User: Here are a target and a starting minibinder.

Target, a metalloprotease from Pseudomonadota: MYITGSEPMIPKSGNEKLDFALAQTLAKISDVFDVLPGFAYYDDSDGLNAYATPAVRLNRSDGTVLFGQRLLNRLMSGPENPDASVAAVCAHEFGHIVQHRKGLTQNLLAGQPTVKRAELQADFFAGYFAGVRKLQRANFPAAVFAMTQYNFGDNMINNPSHHGTPPERSDAITAGFKTAFTEKKSFAEALVSATNYVMQL

Starting binder: RRFDRERRELQNELHFLKKQIEILFADDDPRYRAAQRRLRRLVREIENSDDLEEIKRKLKKLKKLFRKAAREFE

Structure prediction before any mutation:
Amino acid sequence: MYITGSEPMIPKSGNEKLDFALAQTLAKISDVFDVLPGFAYYDDSDGLNAYATPAVRLNRSDGTVLFGQRLLNRLMSGPENPDASVAAVCAHEFGHIVQHRKGLTQNLLAGQPTVKRAELQADFFAGYFAGVRKLQRANFPAAVFAMTQYNFGDNMINNPSHHGTPPERSDAITAGFKTAFTEKKSFAEALVSATNYVMQL
Amino acid sequence: RRFDRERRELQNELHFLKKQIEILFADDDPRYRAAQRRLRRLVREIENSDDLEEIKRKLKKLKKLFRKAAREFE
Repeated sequence: MYITGSEPMIPKSGNEKLDFALAQTLAKISDVFDVLPGFAYYDDSDGLNAYATPAVRLNRSDGTVLFGQRLLNRLMSGPENPDASVAAVCAHEFGHIVQHRKGLTQNLLAGQPTVKRAELQADFFAGYFAGVRKLQRANFPAAVFAMTQYNFGDNMINNPSHHGTPPERSDAITAGFKTAFTEKKSFAEALVSATNYVMQL
Repeated sequence: RRFDRERRELQNELHFLKKQIEILFADDDPRYRAAQRRLRRLVREIENSDDLEEIKRKLKKLKKLFRKAAREFE
């Protein structure tokens, strides 16, 4: 699987209802994380994936998130709440935008053999988002949201040599969820908690 | 060797499902406590089993019951 960071952007999914629902979700993620990346799709024929780049490729200030078309189709084929599954991947990638925006990435990678700390922190942020949404809407599908990362553990977005083990990922998501839902922490507080969480790994 | 890749994968899957159950029932809604107890009981049965085929069977059941609960409660 090869991601160059320059993949041609595709502005719409081909499903107008999905595009509208996703835009609403992206706006909520942007609000909770206080970041404003561009969002587009790309051709992920070489392997299902999504990614974040600090490069500003669209009319938005905080880099760009690109979502693979094949990954989108795969997630939308799921029998459970597929919108929550797509949102989970987006929240994880927006978590990387937070890392770039706050200058965290270098410290997360320093002295480490893999990108595991950065990936688990993005999982923590995704869990945090789910917790905030659950506080706002009791029927927000937080458990399905968290399930997405496990179900694609052997895909390129879940490369085991780089992303942490499935238990580590589920623990990070759960810790982030509790930070919002149980502890009622702000995102500024959660950022500190998420950093401390992964630096102890 | 005896604790091979397959047993480790099943243990990882159980760990993941336990966390999902925790999230699904995080609001502690009394309407759903019976479902929560049923799922937790099945988790305990899997944890206490030494029989790999029993573990596989019960994990399939746990996943099915979890997905049913998630559709109903979320």

Where do they meet?

Model: The binder's first helix lies across the target helices carrying Ala143, Met147, Ser170 and Phe177, bordered by the charged Asp171 and Lys178. Its third helix and tail reach target Glu80 and Pro141. Every structure and binding effect here is computed, not measured.

User: Is the mutant with Gln20Val, Ala26Leu and Glu74Tyr an upgrade?

Model: No, a large predicted downgrade, with no reliable binding pose. Originally, binder Gln20 and Glu74 hydrogen-bond to the target backbone around Ala143, and Glu74 pairs with target Lys134. Valine cannot make side-chain hydrogen bonds and tyrosine lacks the charge, which may explain it, though Leu26 could also crowd target Phe177 and Phe181.

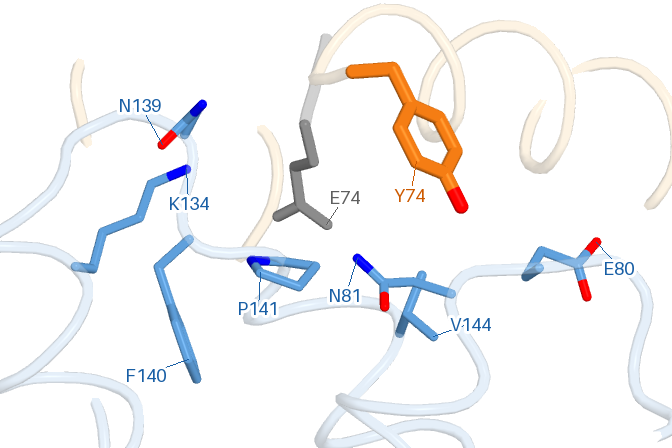
Glu74Tyr near target Lys134 and Pro141, overlaid on the earlier pose, with the old side chain gray, the new one orange and target residues blue. Throughout, dashed lines are the polar contacts of just the one model drawn; the text counts only contacts that most of the models share.

User: Should I prioritize Phe16Val with Glu72Val when choosing binders to make?

Model: Yes, predicted binding rises sharply, and this mutant becomes the running best. Binder Phe16, on the first helix, touches target Ala146, Met147, Tyr150 and Ser170; valine keeps only Ser170. Position 72 makes no lasting contact either way. Perhaps a smaller side chain lets the helix settle, as binder Gln20 gains packing on target Ala143, but neither mutation is tested alone.

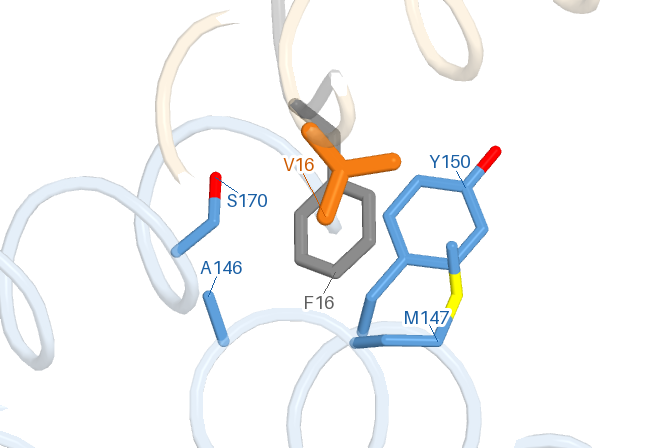
Phe16Val beside target Ala146, Met147, Tyr150 and Ser170.

User: Where does Glu9Asp with Glu13Gln land relative to the running best?

Model: On par in the predictions, so it is not kept. Neither first-helix glutamate holds the target steadily in the running best. Asp9 grazes target Tyr150 and Gln13 forms a backbone hydrogen bond with it, apparently too peripheral to matter.

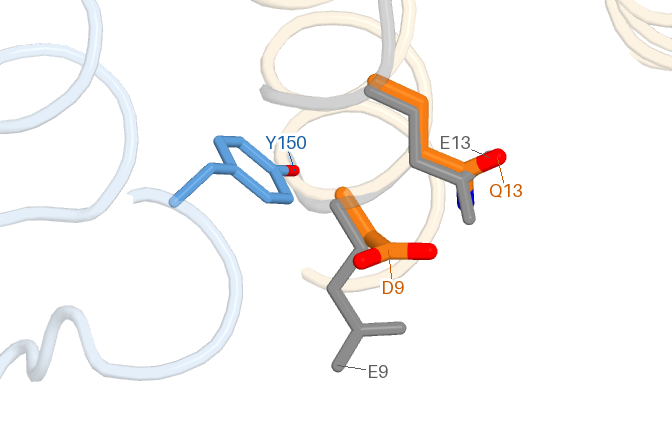
Glu9Asp and Glu13Gln near target Tyr150.

User: True or false: Ile23Phe with Arg71Lys binds less tightly than the running best.

Model: True, predicted binding is much weaker. Binder Ile23 nestles among target Ala142, Ala143, Thr174 and Phe177. Phenylalanine also reaches Ala146 and Ile173, but binder Val16 and Lys19 lose target Ser170, suggesting the ring props the helix away. On the third helix, Lys71 also drops arginine's salt bridge to target Glu80.

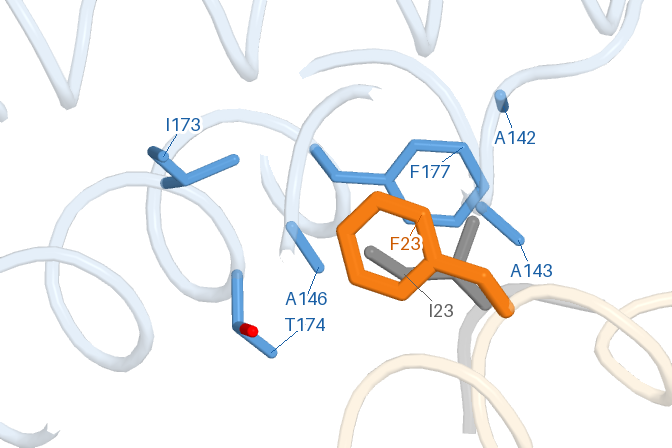
Ile23Phe among target Ala142, Ala143, Ala146, Ile173, Thr174 and Phe177.

User: Do Ala26Glu, Asp27Tyr and Ala70Arg make this a better binder?

Model: No, a worse one by prediction. Binder loop positions 26 and 27 keep their aromatic partners, Glu26 adds target Lys178 and Thr182, and Arg70 newly bonds with target Glu80 and Asn81. These gains don't explain the decline, though placing a charge against target Phe177 and Phe181 may be costly.

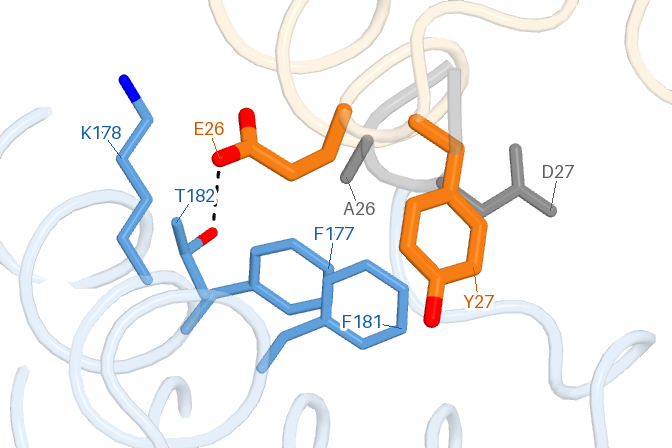
Ala26Glu and Asp27Tyr beside target Phe177, Lys178, Phe181 and Thr182.

User: Is combining Asn12Asp, Lys19Gly and Glu74Lys an upgrade?

Model: No, the model gives a downgrade. Binder Asp12 still touches target Pro167, but Gly19 gives up lysine's salt bridge to target Asp171 and most of its packing on Ser170 and Thr174. Glycine also tends to destabilize helices. Binder residue 74 moves from target Pro141 to Asn139, and binder Gln20 loses its backbone hydrogen bond, so several causes are plausible.

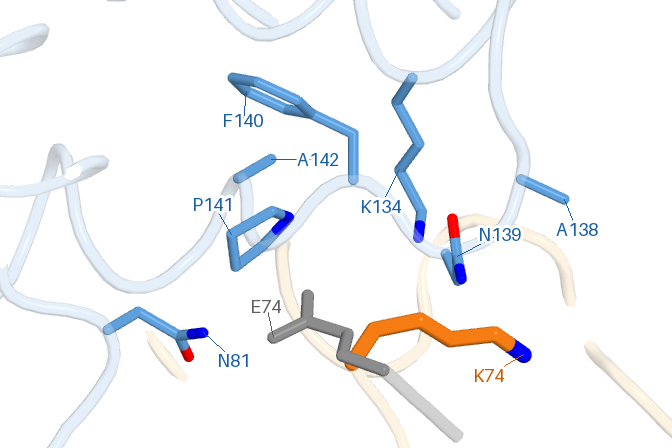
Glu74Lys near target Asn139 and Pro141.

User: Should Lys19Ile with Ile23Leu be a priority?

Model: No, deprioritize it; expected binding falls steeply. Binder Ile19 keeps target Ser170 but loses Thr174 and cannot pair with Asp171. Leu23 keeps target Ala143 and Phe177 while losing Ala142 and Thr174. Leucine is as hydrophobic as isoleucine but branches differently, so shape may matter alongside the lost charge.

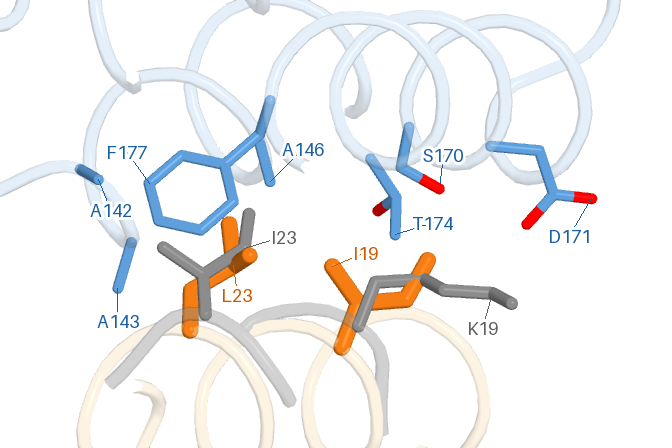
Lys19Ile and Ile23Leu facing target Ala143, Ser170, Asp171, Thr174 and Phe177.

User: Where does Ile23Tyr with Phe66Trp land?

Model: Far below the running best in the predictions, without a dependable pose. Both mutations add bulk near target Ala143, which binder Ile23 packs against and third-helix Phe66 only brushes. Crowding is a reasonable guess.

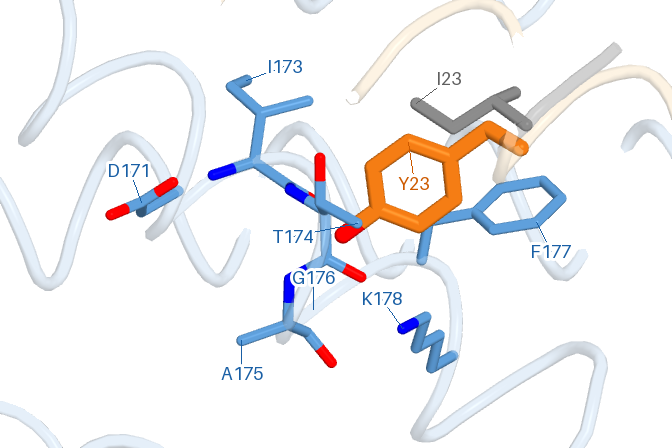
Ile23Tyr near target Ile173, Thr174 and Phe177, overlaid on the earlier pose.

User: True or false: Asn12Val with Phe73Tyr binds less tightly than the running best.

Model: False; computed binding is roughly equal, and the running best stays. Binder Val12 adds target Pro166 to asparagine's contact with Pro167. Tyr73 skims target Lys134 as well as Asn139, which phenylalanine already brushes. Both positions seem tolerant.

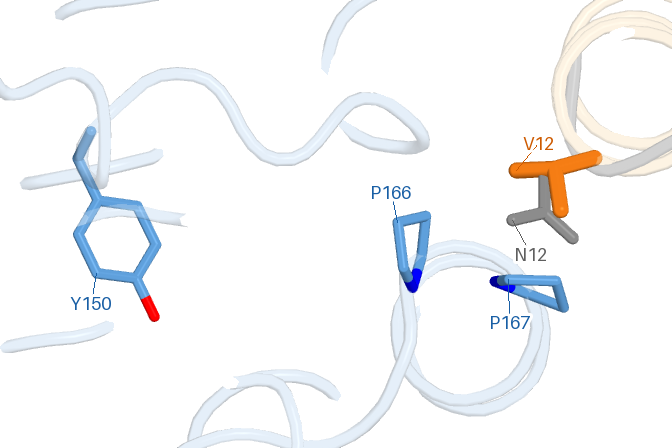
Asn12Val near target Tyr150, Pro166 and Pro167.

User: Do Leu24Asn and Glu74Gln improve the binder?

Model: No, it is predicted to be much worse. Binder Asn24 packs on target Ala143, which leucine only skims, while Gln74 leaves target Pro141 and grazes Arg137. The binder shifts, pulling its Ala26 and Asp27 off the target's aromatic patch. Losing either the hydrophobic leucine or the tail's side-chain charge could unsettle the pose.

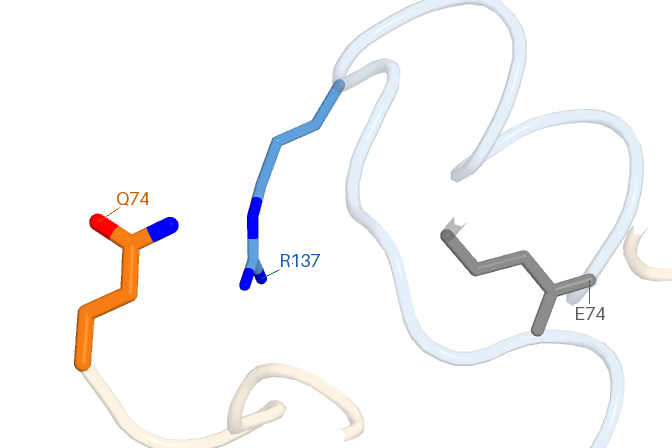
Glu74Gln near target Arg137, with the old binder overlaid on the new pose.

User: Is Glu13Gln with Leu52Ile an upgrade?

Model: No, more of a predicted sidegrade, and it is not kept. Neither binder position holds the target steadily before or after, consistent with these mild substitutions having little effect, although binder Val16 loses target Ser170.

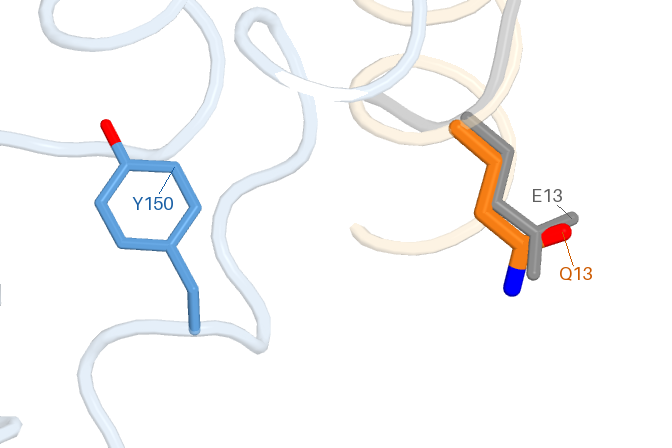
Glu13Gln near target Tyr150.

User: Should I prioritize Glu9Met, Ala26Asn and Phe66Ser?

Model: No, modelled binding drops sharply. Binder Met9 makes no lasting contact, and Asn26 keeps alanine's partners, target Phe177 and Phe181. Ser66 loses a faint touch on target Ala143, the pose shifts, and binder Asp27 leaves Phe181. Polar asparagine may suit the rings poorly, or Phe66 may support the binder's own fold.

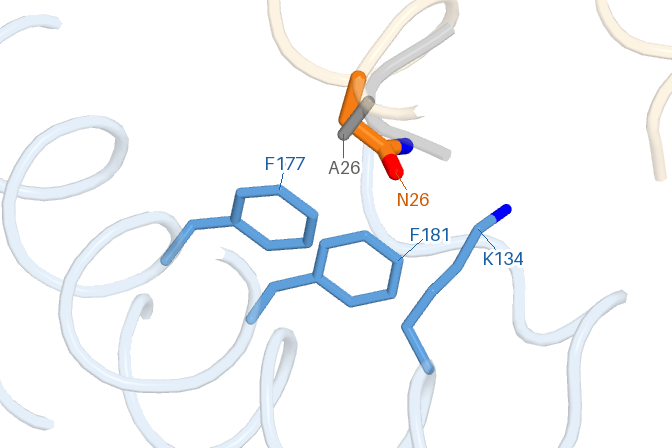
Ala26Asn with target Lys134, Phe177 and Phe181.

User: Where does the mutant with Asn12Val, Glu22Thr and Glu74His land?

Model: Far below the running best, and in a different predicted pose. Binder residue 12 leaves target Pro167, Thr22 trades a salt bridge with target Lys178 for contact with target Leu36, and His74 moves to the target's Lys12, Glu16 and Asp19. Since Val12 is tolerated earlier, the lost glutamates are the likelier cause.

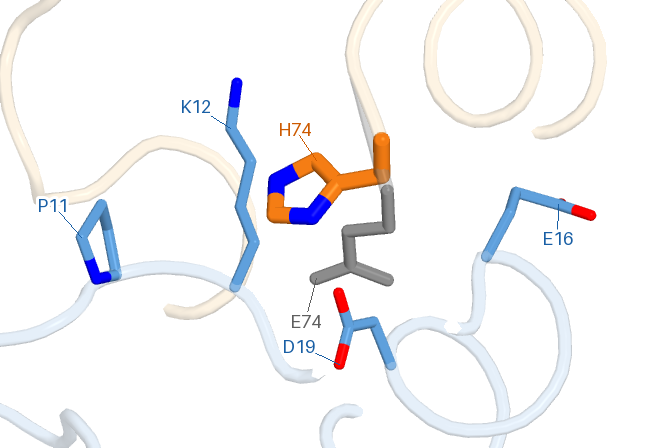
Glu74His near target Pro11, Lys12, Glu16 and Asp19, with the old binder overlaid on the new pose.

User: True or false: the mutant with Glu13Leu, Ile23Trp and Ala26Tyr binds less tightly than the running best.

Model: True, far less tightly by prediction, and no convincing pose emerges. Binder Glu13 has no steady partner, but Ile23 and Ala26 both rest on target Phe177. Two large rings probably overfill that space.

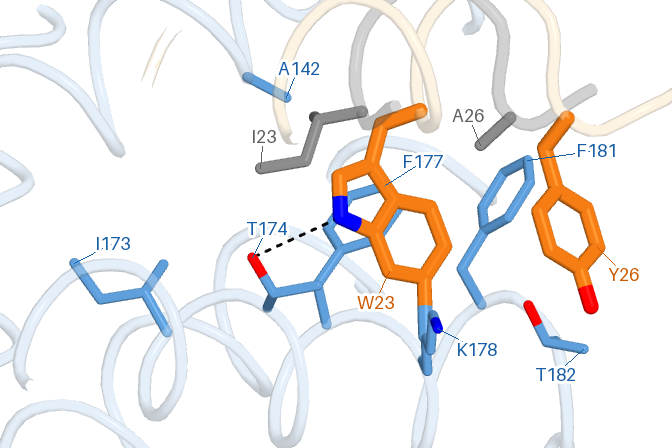
Ile23Trp and Ala26Tyr near target Ala142, Thr174, Phe177 and Phe181.

User: Do Asn12Asp, Lys19Arg and Phe73Val make this a better binder?

Model: Yes, predicted binding improves, and this becomes the running best. The partners are unchanged: binder Asp12 touches target Pro167, Val73 brushes target Asn139, and Arg19 packs on target Ser170 and Thr174 while pairing with Asp171. Arginine's broad charged group may engage the aspartate better, but the contacts don't single out a cause.

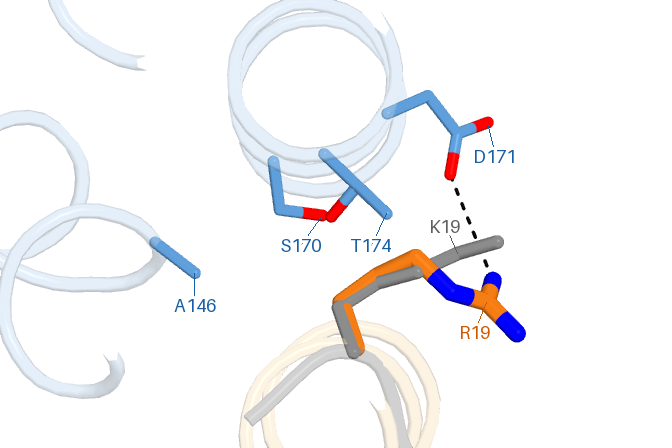
Lys19Arg beside target Ala146, Ser170, Asp171 and Thr174.

User: Is Val16Glu with Asp27Ile an upgrade?

Model: No, a predicted downgrade. In the running best, binder Val16 packs on target Met147, Pro166 and Ser170. Glutamate trades these for hydrogen bonds to target Thr148, and binder Ile23 loses target Thr174. Ile27 keeps target Phe181 and adds Ala138. A charge may fit poorly in valine's largely nonpolar niche, though the mutations aren't separated.

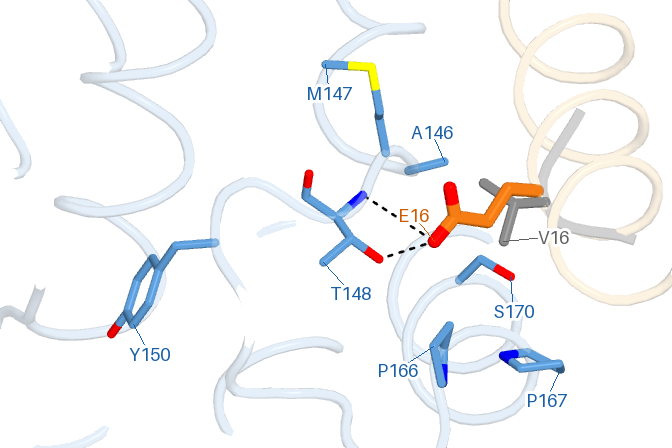
Val16Glu among target Met147, Thr148, Pro166 and Ser170.

User: Which design comes out best overall?

Model: The one carrying Asn12Asp, Phe16Val, Lys19Arg, Glu72Val and Phe73Val. It is predicted to bind far better than the start, with a confidently modelled interface.

Its sequence: RRFDRERRELQDELHVLKRQIEILFADDDPRYRAAQRRLRRLVREIENSDDLEEIKRKLKKLKKLFRKAARVVE

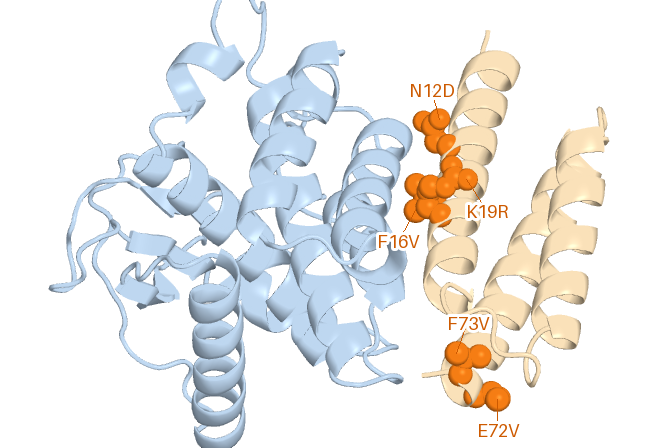
The final complex, with the target pale blue, the binder pale orange and side chains that differ from the start as orange spheres.

User: What does this target want from a binder?

Model: The predictions favor compact nonpolar side chains along the first helix and the loop after it: valine at binder position 16 near target Met147 and Ser170, isoleucine at 23 between target Ala143 and Phe177, and alanine at 26 against target Phe177 and Phe181.

Around these, they favor complementary polar groups. Binder Arg19 and His15 engage target Asp171, binder Glu22 pairs with target Lys178, and binder Arg71 with target Glu80. Binder Gln20 and Glu74 hydrogen-bond to the target backbone around Ala143. Binder positions 9, 12, 13 and 73 appear more forgiving.

Mutants fare worse in the predictions when they put rings at 23, enlarge 26, place a charge at 16, remove the positive charge at 19 or replace Glu74. Those mutations all come in combinations, so each warning is an inference. Extra contacts alone do not promise better predicted binding; fit seems to count for more.